# Nanobody edits against a Pyrococcus furiosus glycosyltransferase-like domain

Target, a glycosyltransferase subfamily 4-like N-terminal domain-containing protein: MDLAILSSYGLNSDGGGVKVYTQNLVKALQKRGIRLFLLIRKGEPTEVEEKLSKNQVFYVIKATRRLNKLKPKFVLSQGGWFTVIPTMIYKMLHPKAKIIHLYHTHCDPPKSVKQKIARNPSSHHL

Starting nanobody (VHH): EVQLVESGGGLVQAGGSLRLFCAASGFTLSGHTVAWLRQAPGKRREWVALILRSGVTDYADSVKDRFTISRDNAKNTVSLQMNSLKPEDTAIYFCARYSSIGQVLWGQGTQVTVSS

Structure prediction before any mutation:
């Protein structure tokens, strides 16, 4: 598994601009041969998706367990705190994994996929 | 200064119990997700227990029904009660605090050694 995407909305959900962005991103990555899987809260899952829970708290619990089973090389957190928490727990368990936190500021994705790719923040503060 | 400090580790015989504490200074733990992780020598770090801001808890299968994570907001601590300890529970135990934006704070850890 190359990439896991954590999101409220998936490919079939009514997520507005976030849905369109996610669809375009997934298409571009699949065209490049990236093996990806989406862990979503809402919508009807496709074969590359799993609906974990509409409830954000239970989503965190299920996503944490599911990431440890999938063992992705990359994790993209797309959403609020409930996508970030399982991603960071996974990163501490798998320090070689790369994480990307994606924050949307508008409804439509940019024409070119030039996005801020954040390396894992320091896991220690002393 | 913002710190997490683990305590309560030590040497115990198999079948015994220990209680670990994770104490925060400079911030309140009640607003954060807290996890216990452990790492034995030569092994990968593993998740042990989790308590969300909501109070919902979860455990690794290897410690379920033996370990209990709890939060004490009055003392600004999270604790891990460890019962029926086994030699394979021998590790350095870390508590980690996770912010809603992905910032992680963790301490130096506390050693737990379970002798047969």
């Amino acid at each position: 598994m190359d990439l896991a995407i954590l999101s409220s909305y998936g490919l079939n959900s009514d997520g507005g601009g976030v849905k369109v962005y996610t669809q375009n991103l997934v298409k571009a990555l699949q065209k490049r041969g990236i093996r990806l899987f989406l862990l979503i809260r809402k919508g009807e899952p496709t074969e590359v998706e799993e609906k974990l829970s509409k409830n954000q708290v239970f989503y965190v619990i299920k996503a944490t367990r599911r990431l440890n089973k999938l063992k992705p090389k990359f994790v993209l957190s797309q959403g609020g705190w409930f996508t970030v928490i399982p991603t960071m727990i996974y990163k501490m368990l798998h320090p070689k994994a790369k994480i990307i936190h994606l924050y949307h500021t508008h409804c439509d994705p940019p024409k070119s996929v030039k996005q801020k790719i954040a390396r894992n923040p320091s896991s220690h503060h002393l | 200064e913002v710190q997490l400090v683990e305590s309560g580790g030590g040497l115990v015989q198999a079948g015994g119990s220990l209680r670990l504490f994770c104490a925060a200074s400079g911030f309140t733990l009640s607003g954060h997700t807290v996890a216990w992780l452990r790492q034995a020598p030569g092994k990968r770090r593993e998740w042990v227990a989790l308590i969300l801001r909501s109070g919902v808890t979860d455990y690794a299968d290897s410690v379920k029904d033996r370990f209990t994570i709890s939060r004490d907001n009055a003392k600004n601590t999270v604790s891990l009660q460890m019962n029926s300890l086994k030699p394979e529970d021998t590790a350095i135990y870390f508590c980690a605090r996770y912010s809603s934006i992905g910032q992680v704070l963790w301490g130096q850890g506390t050693q737990v050694t379970v002798s047969s």

The site was a largely hydrophobic helical surface. Binder CDR2 covered target V57, V60, I61 and I89, while binder D58 and D61 formed salt bridges with target R65. CDR1 touched target I85, and CDR3 and the framework lay against target M88, I89, M92 and L93. Numbering is sequential along each chain, not by an antibody scheme.

All structures and changes in binding were predicted rather than measured. Each mutant was built from, and compared with, the best design so far, called the parent.

## CDR3 and the neighbouring loops

In L50I+I101M+G102M, CDR2 residue L50 had packed against target I89, while CDR3 residues I101 and G102 had only grazed the surface around target V84. The mutant's engagement with the target was predicted to fade. M102 reached target V84, M88 and H101, but I50 made only faint contact, M101 made nothing lasting and the binder shifted. The added packing may not have repaid that disturbance.

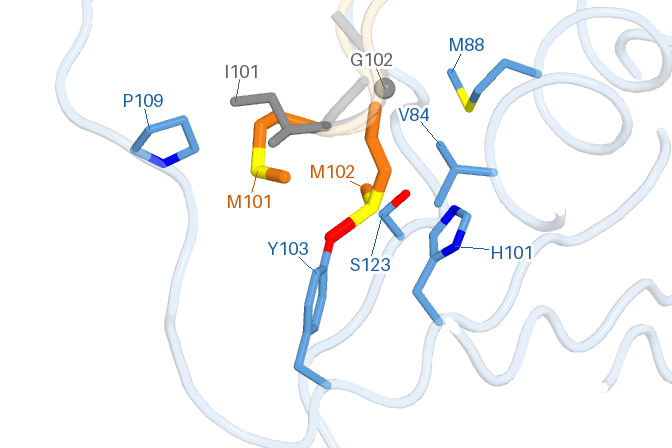
Edits G102M and I101M near target V84, M88, H101 and Y103, with old side chains gray, new ones orange and target residues blue. Throughout, dashed lines are the polar contacts of just the one model drawn; the text counts only contacts that most of the models share.

G102Y+V104N changed the same CDR3 glycine along with V104, which had rested on target M88 and M92. The modelled complex bound far less tightly than the parent's. No reliable pose emerged, so crowding by tyrosine and a polar amide against the methionines were only possible explanations.

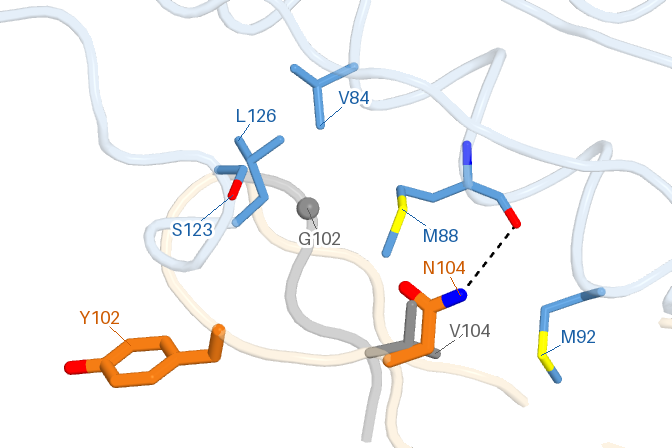
Edits V104N and G102Y with target V84, M88 and M92.

H32Y+I101S replaced a CDR1 histidine with no lasting contact and the CDR3 isoleucine that had brushed target V84 and Y103. Edited this way, the binder was expected to bind more strongly, and it became the parent. The backbone of S101 hydrogen-bonded to target Y103, while Y32 found no steady partner and binder Y98 lost target M92. A small polar residue may have let the loop settle, though neither edit was tested alone.

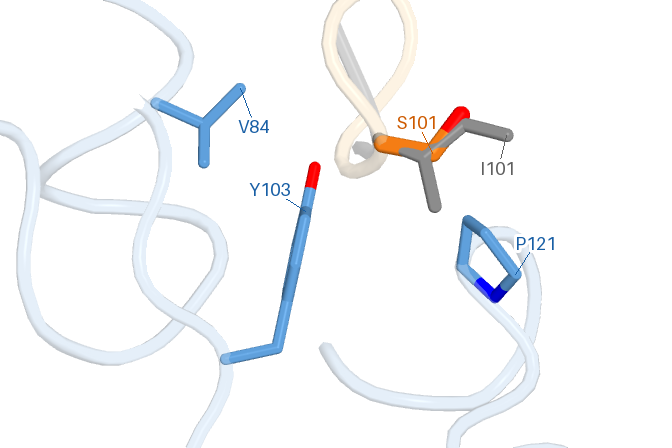
Edit I101S with target V84, Y103 and P121.

A96M+G102A enlarged two CDR3 residues: A96, which had packed against target M92, and G102, which had skimmed target V84 and M88. With these edits present, the predicted hold loosened greatly. The binder could not be placed with confidence. Either side chain may have lacked room, or the loop may have needed glycine's flexibility.

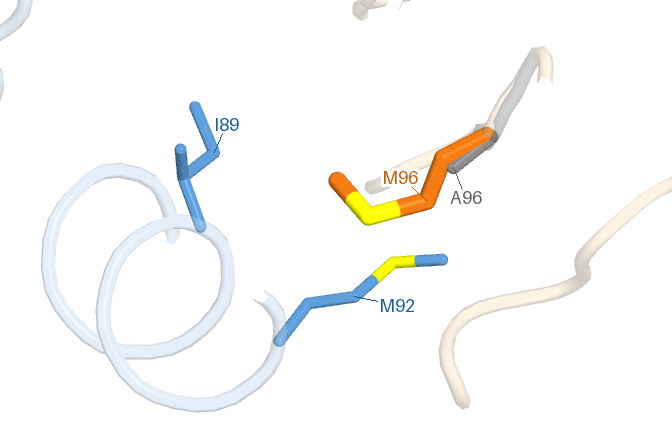
Edit A96M with target I89 and M92.

## The hydrophobic patches around target I61 and M88

L52F+Y98F altered CDR2 residue L52, which had covered target V57, V60 and I61, and CDR3 residue Y98, which had lain on target M88 and I89. Engagement was predicted to intensify, and both edits joined H32Y+I101S in the parent. F52 kept the leucine's partners and added target W81, while F98 spanned target I85, M88, I89 and M92. Plain aromatic rings probably suited these nonpolar patches, offering broad surfaces with no hydroxyl to bury.

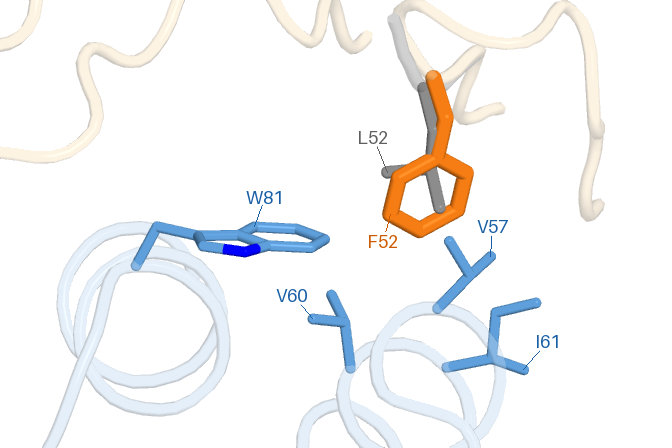
Edit L52F with target V57, V60, I61 and W81.

In T33L+R53I+V104N, CDR1 residue T33 had touched target I85, CDR2 residue R53 had lacked a steady partner, and V104 had met target M88 and M92. The computed complex was less tight than the parent's. L33 and N104 kept the same partners and I53 gained none, but binder F52 lost target W81. Setting a polar asparagine against the methionines was a plausible cost.

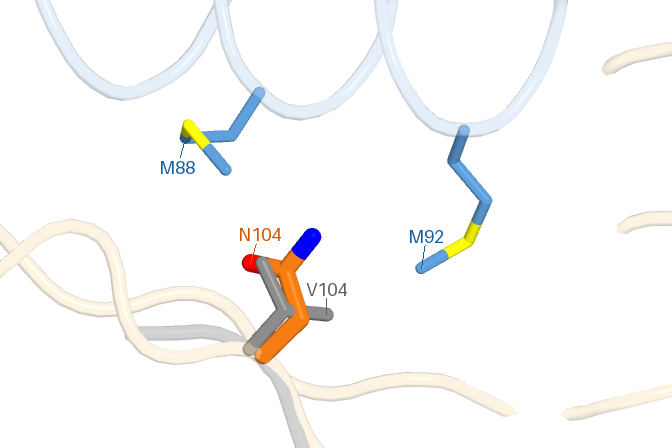
Edit V104N with target M88 and M92.

F52S+S101T replaced the CDR2 ring on target V57, V60, I61 and W81, and the CDR3 serine whose backbone bonded to target Y103 and K116 in this parent. So edited, the binder was predicted to bind less strongly. S52 merely grazed target V57, and T101 lost the hydrogen bonds. Binder L50 and V56 picked up packing around target I61, apparently too little to compensate.

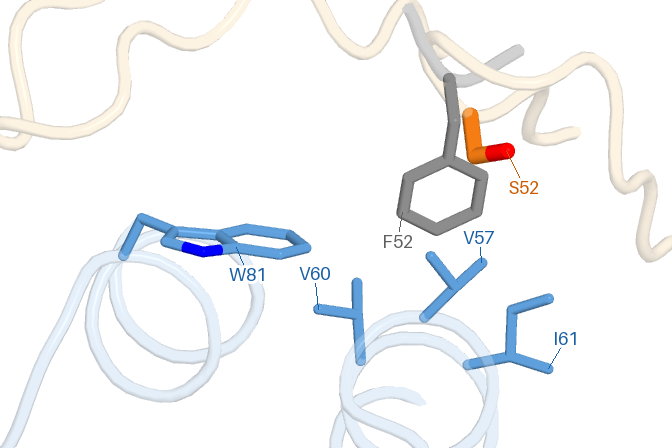
Edit F52S with target V57, V60, I61 and W81.

## Target R65 and the base of CDR3

R53P+D58Y changed two CDR2 residues, the unengaged R53 and D58, which had touched target I61 and formed a salt bridge with target R65. With this pair in place, the modelled hold loosened. Y58 packed against both and hydrogen-bonded to the arginine, while P53 stayed free. Binder Y59 lost its backbone bond to target R65, and binder F52 lost target W81. A neutral hydrogen bond was probably a poor substitute for the charge pair.

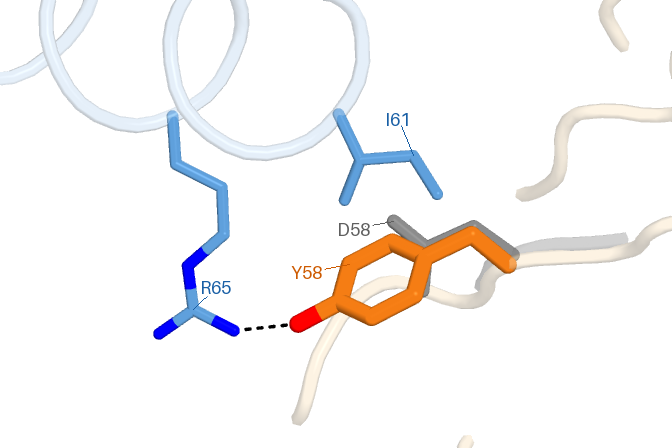
Edit D58Y with target I61 and R65.

A96L+Q103Y replaced the CDR3 alanine on target M92 and a CDR3 glutamine with no stable contact. Predicted engagement remained about steady, and the parent was kept. L96 still met target M92, and the new tyrosine found no partner. Position 96 therefore seemed able to take a larger side chain, without evident benefit.

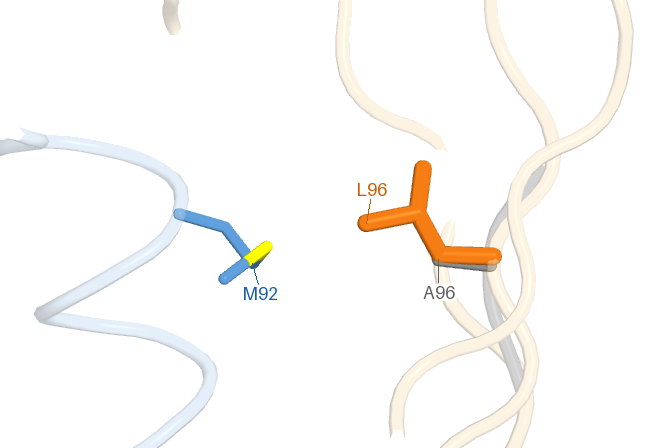
Edit A96L with target M92.

D58S+F98K exchanged the CDR2 aspartate paired with target R65 and the CDR3 ring on target I85, M88, I89 and M92. The complex was computed to bind far less tightly than the parent's. No dependable pose was found. Removing a salt bridge and putting a charge into a hydrophobic patch could each have contributed.

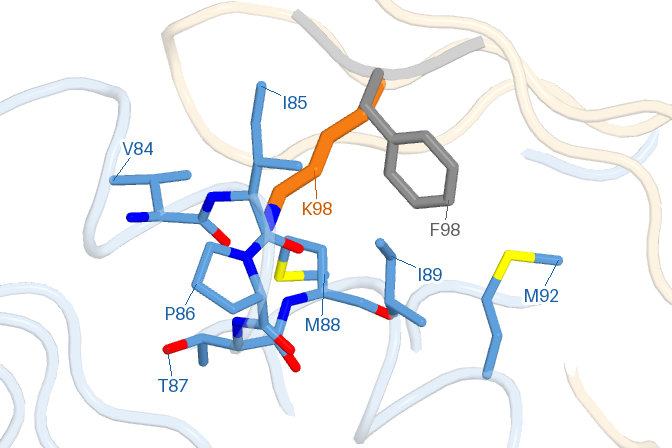
Edit F98K with target I85, M88, I89 and M92.

## CDR2 and the surface around target V57

F52Y+R53T added a hydroxyl to the ring on target V57, V60, I61 and W81, and shortened its unengaged neighbour. With these edits, the binder was expected to bind much less strongly. Y52 kept only target V60 and I61, and T53 brushed target V57. The binder moved, losing contacts that included T33 with target I85 and the hydrogen bond from R45 to the backbone of target M92. The hydroxyl may have fitted poorly in this nonpolar patch.

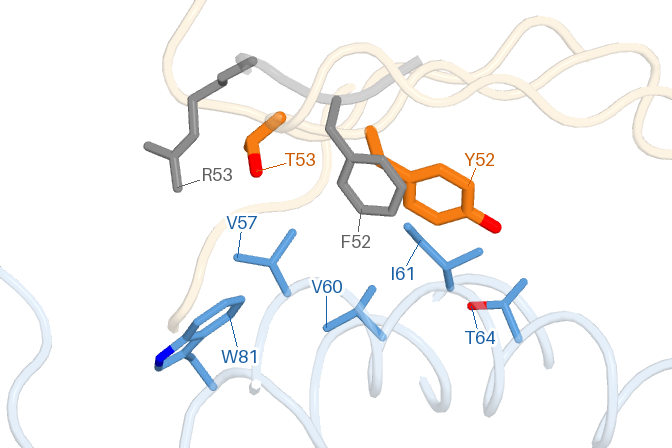
Edits F52Y and R53T with target V57, V60, I61, T64 and W81.

F52D+G102L replaced the same ring and the CDR3 glycine that had lightly touched target V84, M88 and H101. Given both edits, the predicted hold loosened sharply. There was no trustworthy pose to inspect, but a carboxylate among hydrophobic residues would likely be costly, and leucine may have strained the loop.

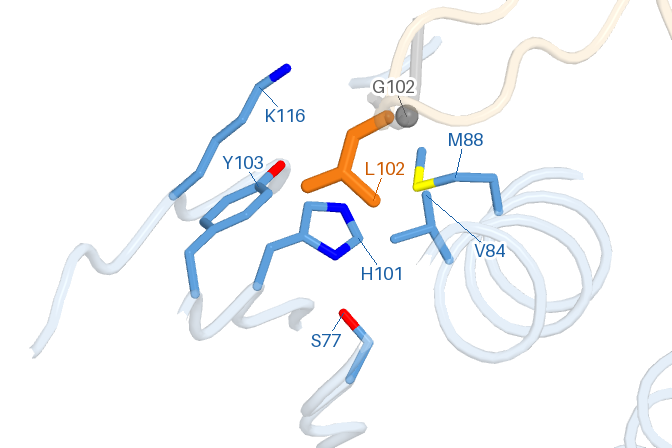
Edit G102L with target V84, M88, H101 and Y103.

F52Y+R53L again altered the ring on the target V57 patch, with leucine replacing the free arginine. Modelled engagement faded greatly. Y52 retained only target V60 and I61, L53 made no lasting contact, and binder V104 lost target M92. A similar result with a different residue at 53 pointed toward the tyrosine, without isolating it.

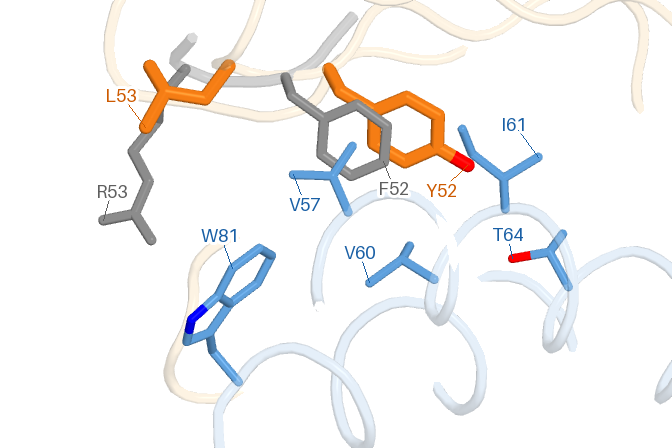
Edits F52Y and R53L with target V57, V60, I61, T64 and W81.

F52Y+F98W enlarged both rings, one from the patch around target I61 and the other from that around target M88. The predicted complex was far less tight than the parent's. No binding position could be assigned reliably. Binder R53 was intact here, adding to the suspicion on Y52, although tryptophan may also have been too bulky at 98.

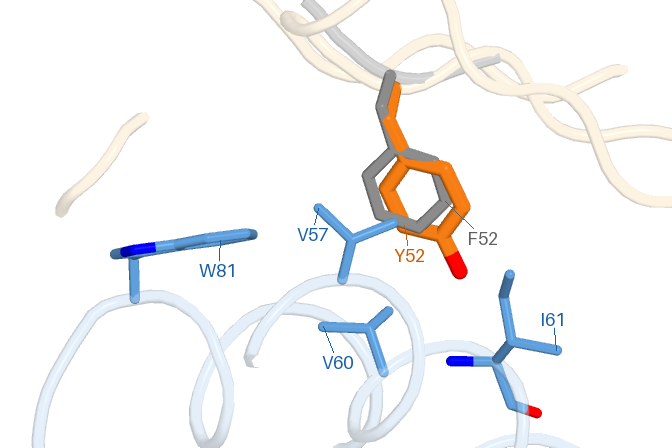
Edit F52Y with target V57, V60, I61 and W81.

In F52W+S100D+S101D, F52 and CDR3 residue S100 had both touched target W81, and the S101 backbone had bonded to target Y103 and K116. Thus edited, the binder was predicted to bind much less strongly. Its placement was too uncertain to give contacts. An oversized ring and adjacent negative charges at the interface were both possible causes.

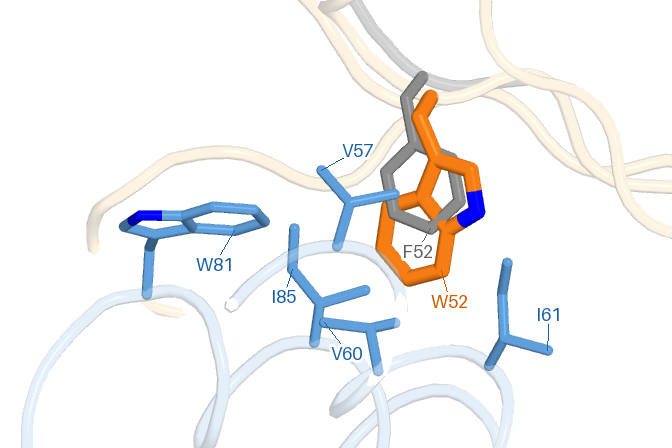
Edit F52W with target V57, V60, I61, W81 and I85.

L50G+V56L changed CDR2 residues that had rested on target I89 and V57, respectively. With these edits present, the computed hold loosened. G50 lost contact, L56 added target F58 and the pose moved. Binder W47 and S54 gained packing, but F52 left target V57 and W81. The leucine at 50 may have helped seat the loop.

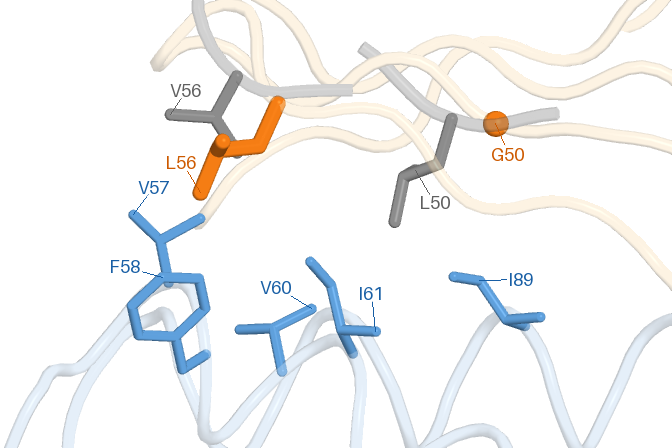
Edits V56L and L50G with target V57, F58, I61 and I89.

## The edges of the interface

Y59I+S101G replaced residues that had bonded through their backbones, Y59 in CDR2 to target R65 and S101 in CDR3 to target Y103 and K116. Engagement was predicted to stay roughly steady, so the parent remained. I59 kept its bond, as suits a contact that needs no particular side chain. G101 only skimmed target V84 and Y103, suggesting that the bonds at 101 were dispensable.

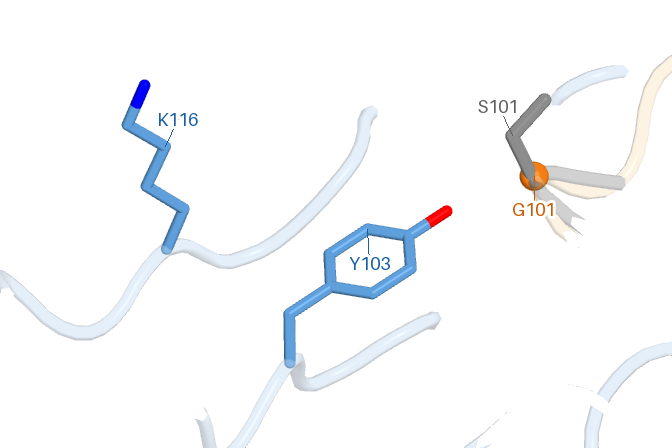
Edit S101G with target Y103 and K116.

T33V+R53P+S100G changed all three CDRs: T33 had touched target I85, R53 had lacked a partner and S100 had lain against target W81. The modelled complex bound more tightly than the parent's, and the edits were kept. V33 retained target I85 and, together with P53, packed against target P109, while the G100 backbone hydrogen-bonded to target D108. Compact nonpolar residues and a flexible glycine probably helped engage this target loop, but their separate shares were unknown.

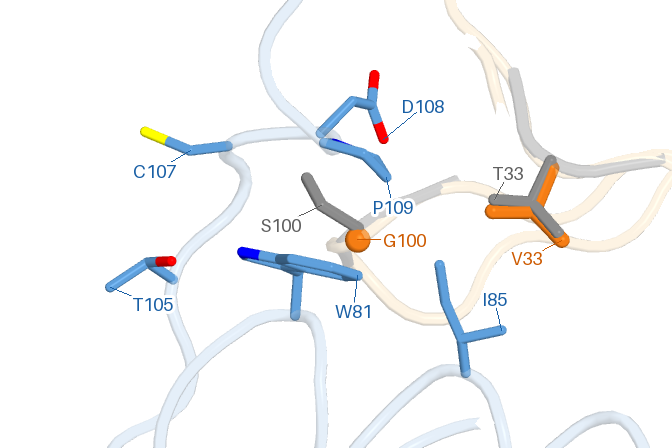
Edits S100G and T33V with target W81, I85, D108 and P109.

## The whole interface

The best design carried H32Y+T33V+L52F+R53P+Y98F+S100G+I101S and was predicted to bind far better than the start, in a confidently modelled pose.

Final nanobody: EVQLVESGGGLVQAGGSLRLFCAASGFTLSGYVVAWLRQAPGKRREWVALIFPSGVTDYADSVKDRFTISRDNAKNTVSLQMNSLKPEDTAIYFCARFSGSGQVLWGQGTQVTVSS

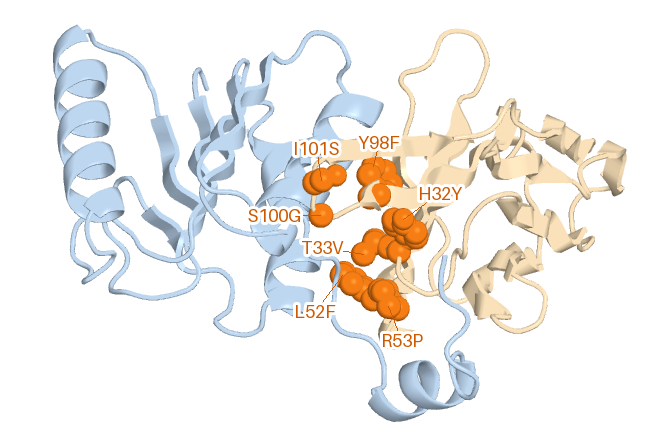
The final complex, with the target pale blue, the binder pale orange and side chains that differ from the start as orange spheres.

The predictions favored a well-fitted hydrophobic centre, although every edit was tested alongside others. Binder F52 covered target V57, V60 and I61, and binder F98 covered target I85, M88, I89 and M92. Binder A96, V104 and W106 surrounded target M92, with binder L37 and W47 on target L93. At one edge, target R65 was matched by acidic binder D58 and D61. At the target loop from H106 to P109, the favored combination was compact nonpolar residues at binder 33 and 53, small uncharged ones at 100 and 101, and tyrosine at 32, which ended up against target D108.

The predictions went against mutants with serine, aspartate, tyrosine or tryptophan at binder 52, lysine or tryptophan at 98, or asparagine at 104. They also disfavored every mutant that replaced binder L50, D58 or G102, making those residues the safer ones to keep.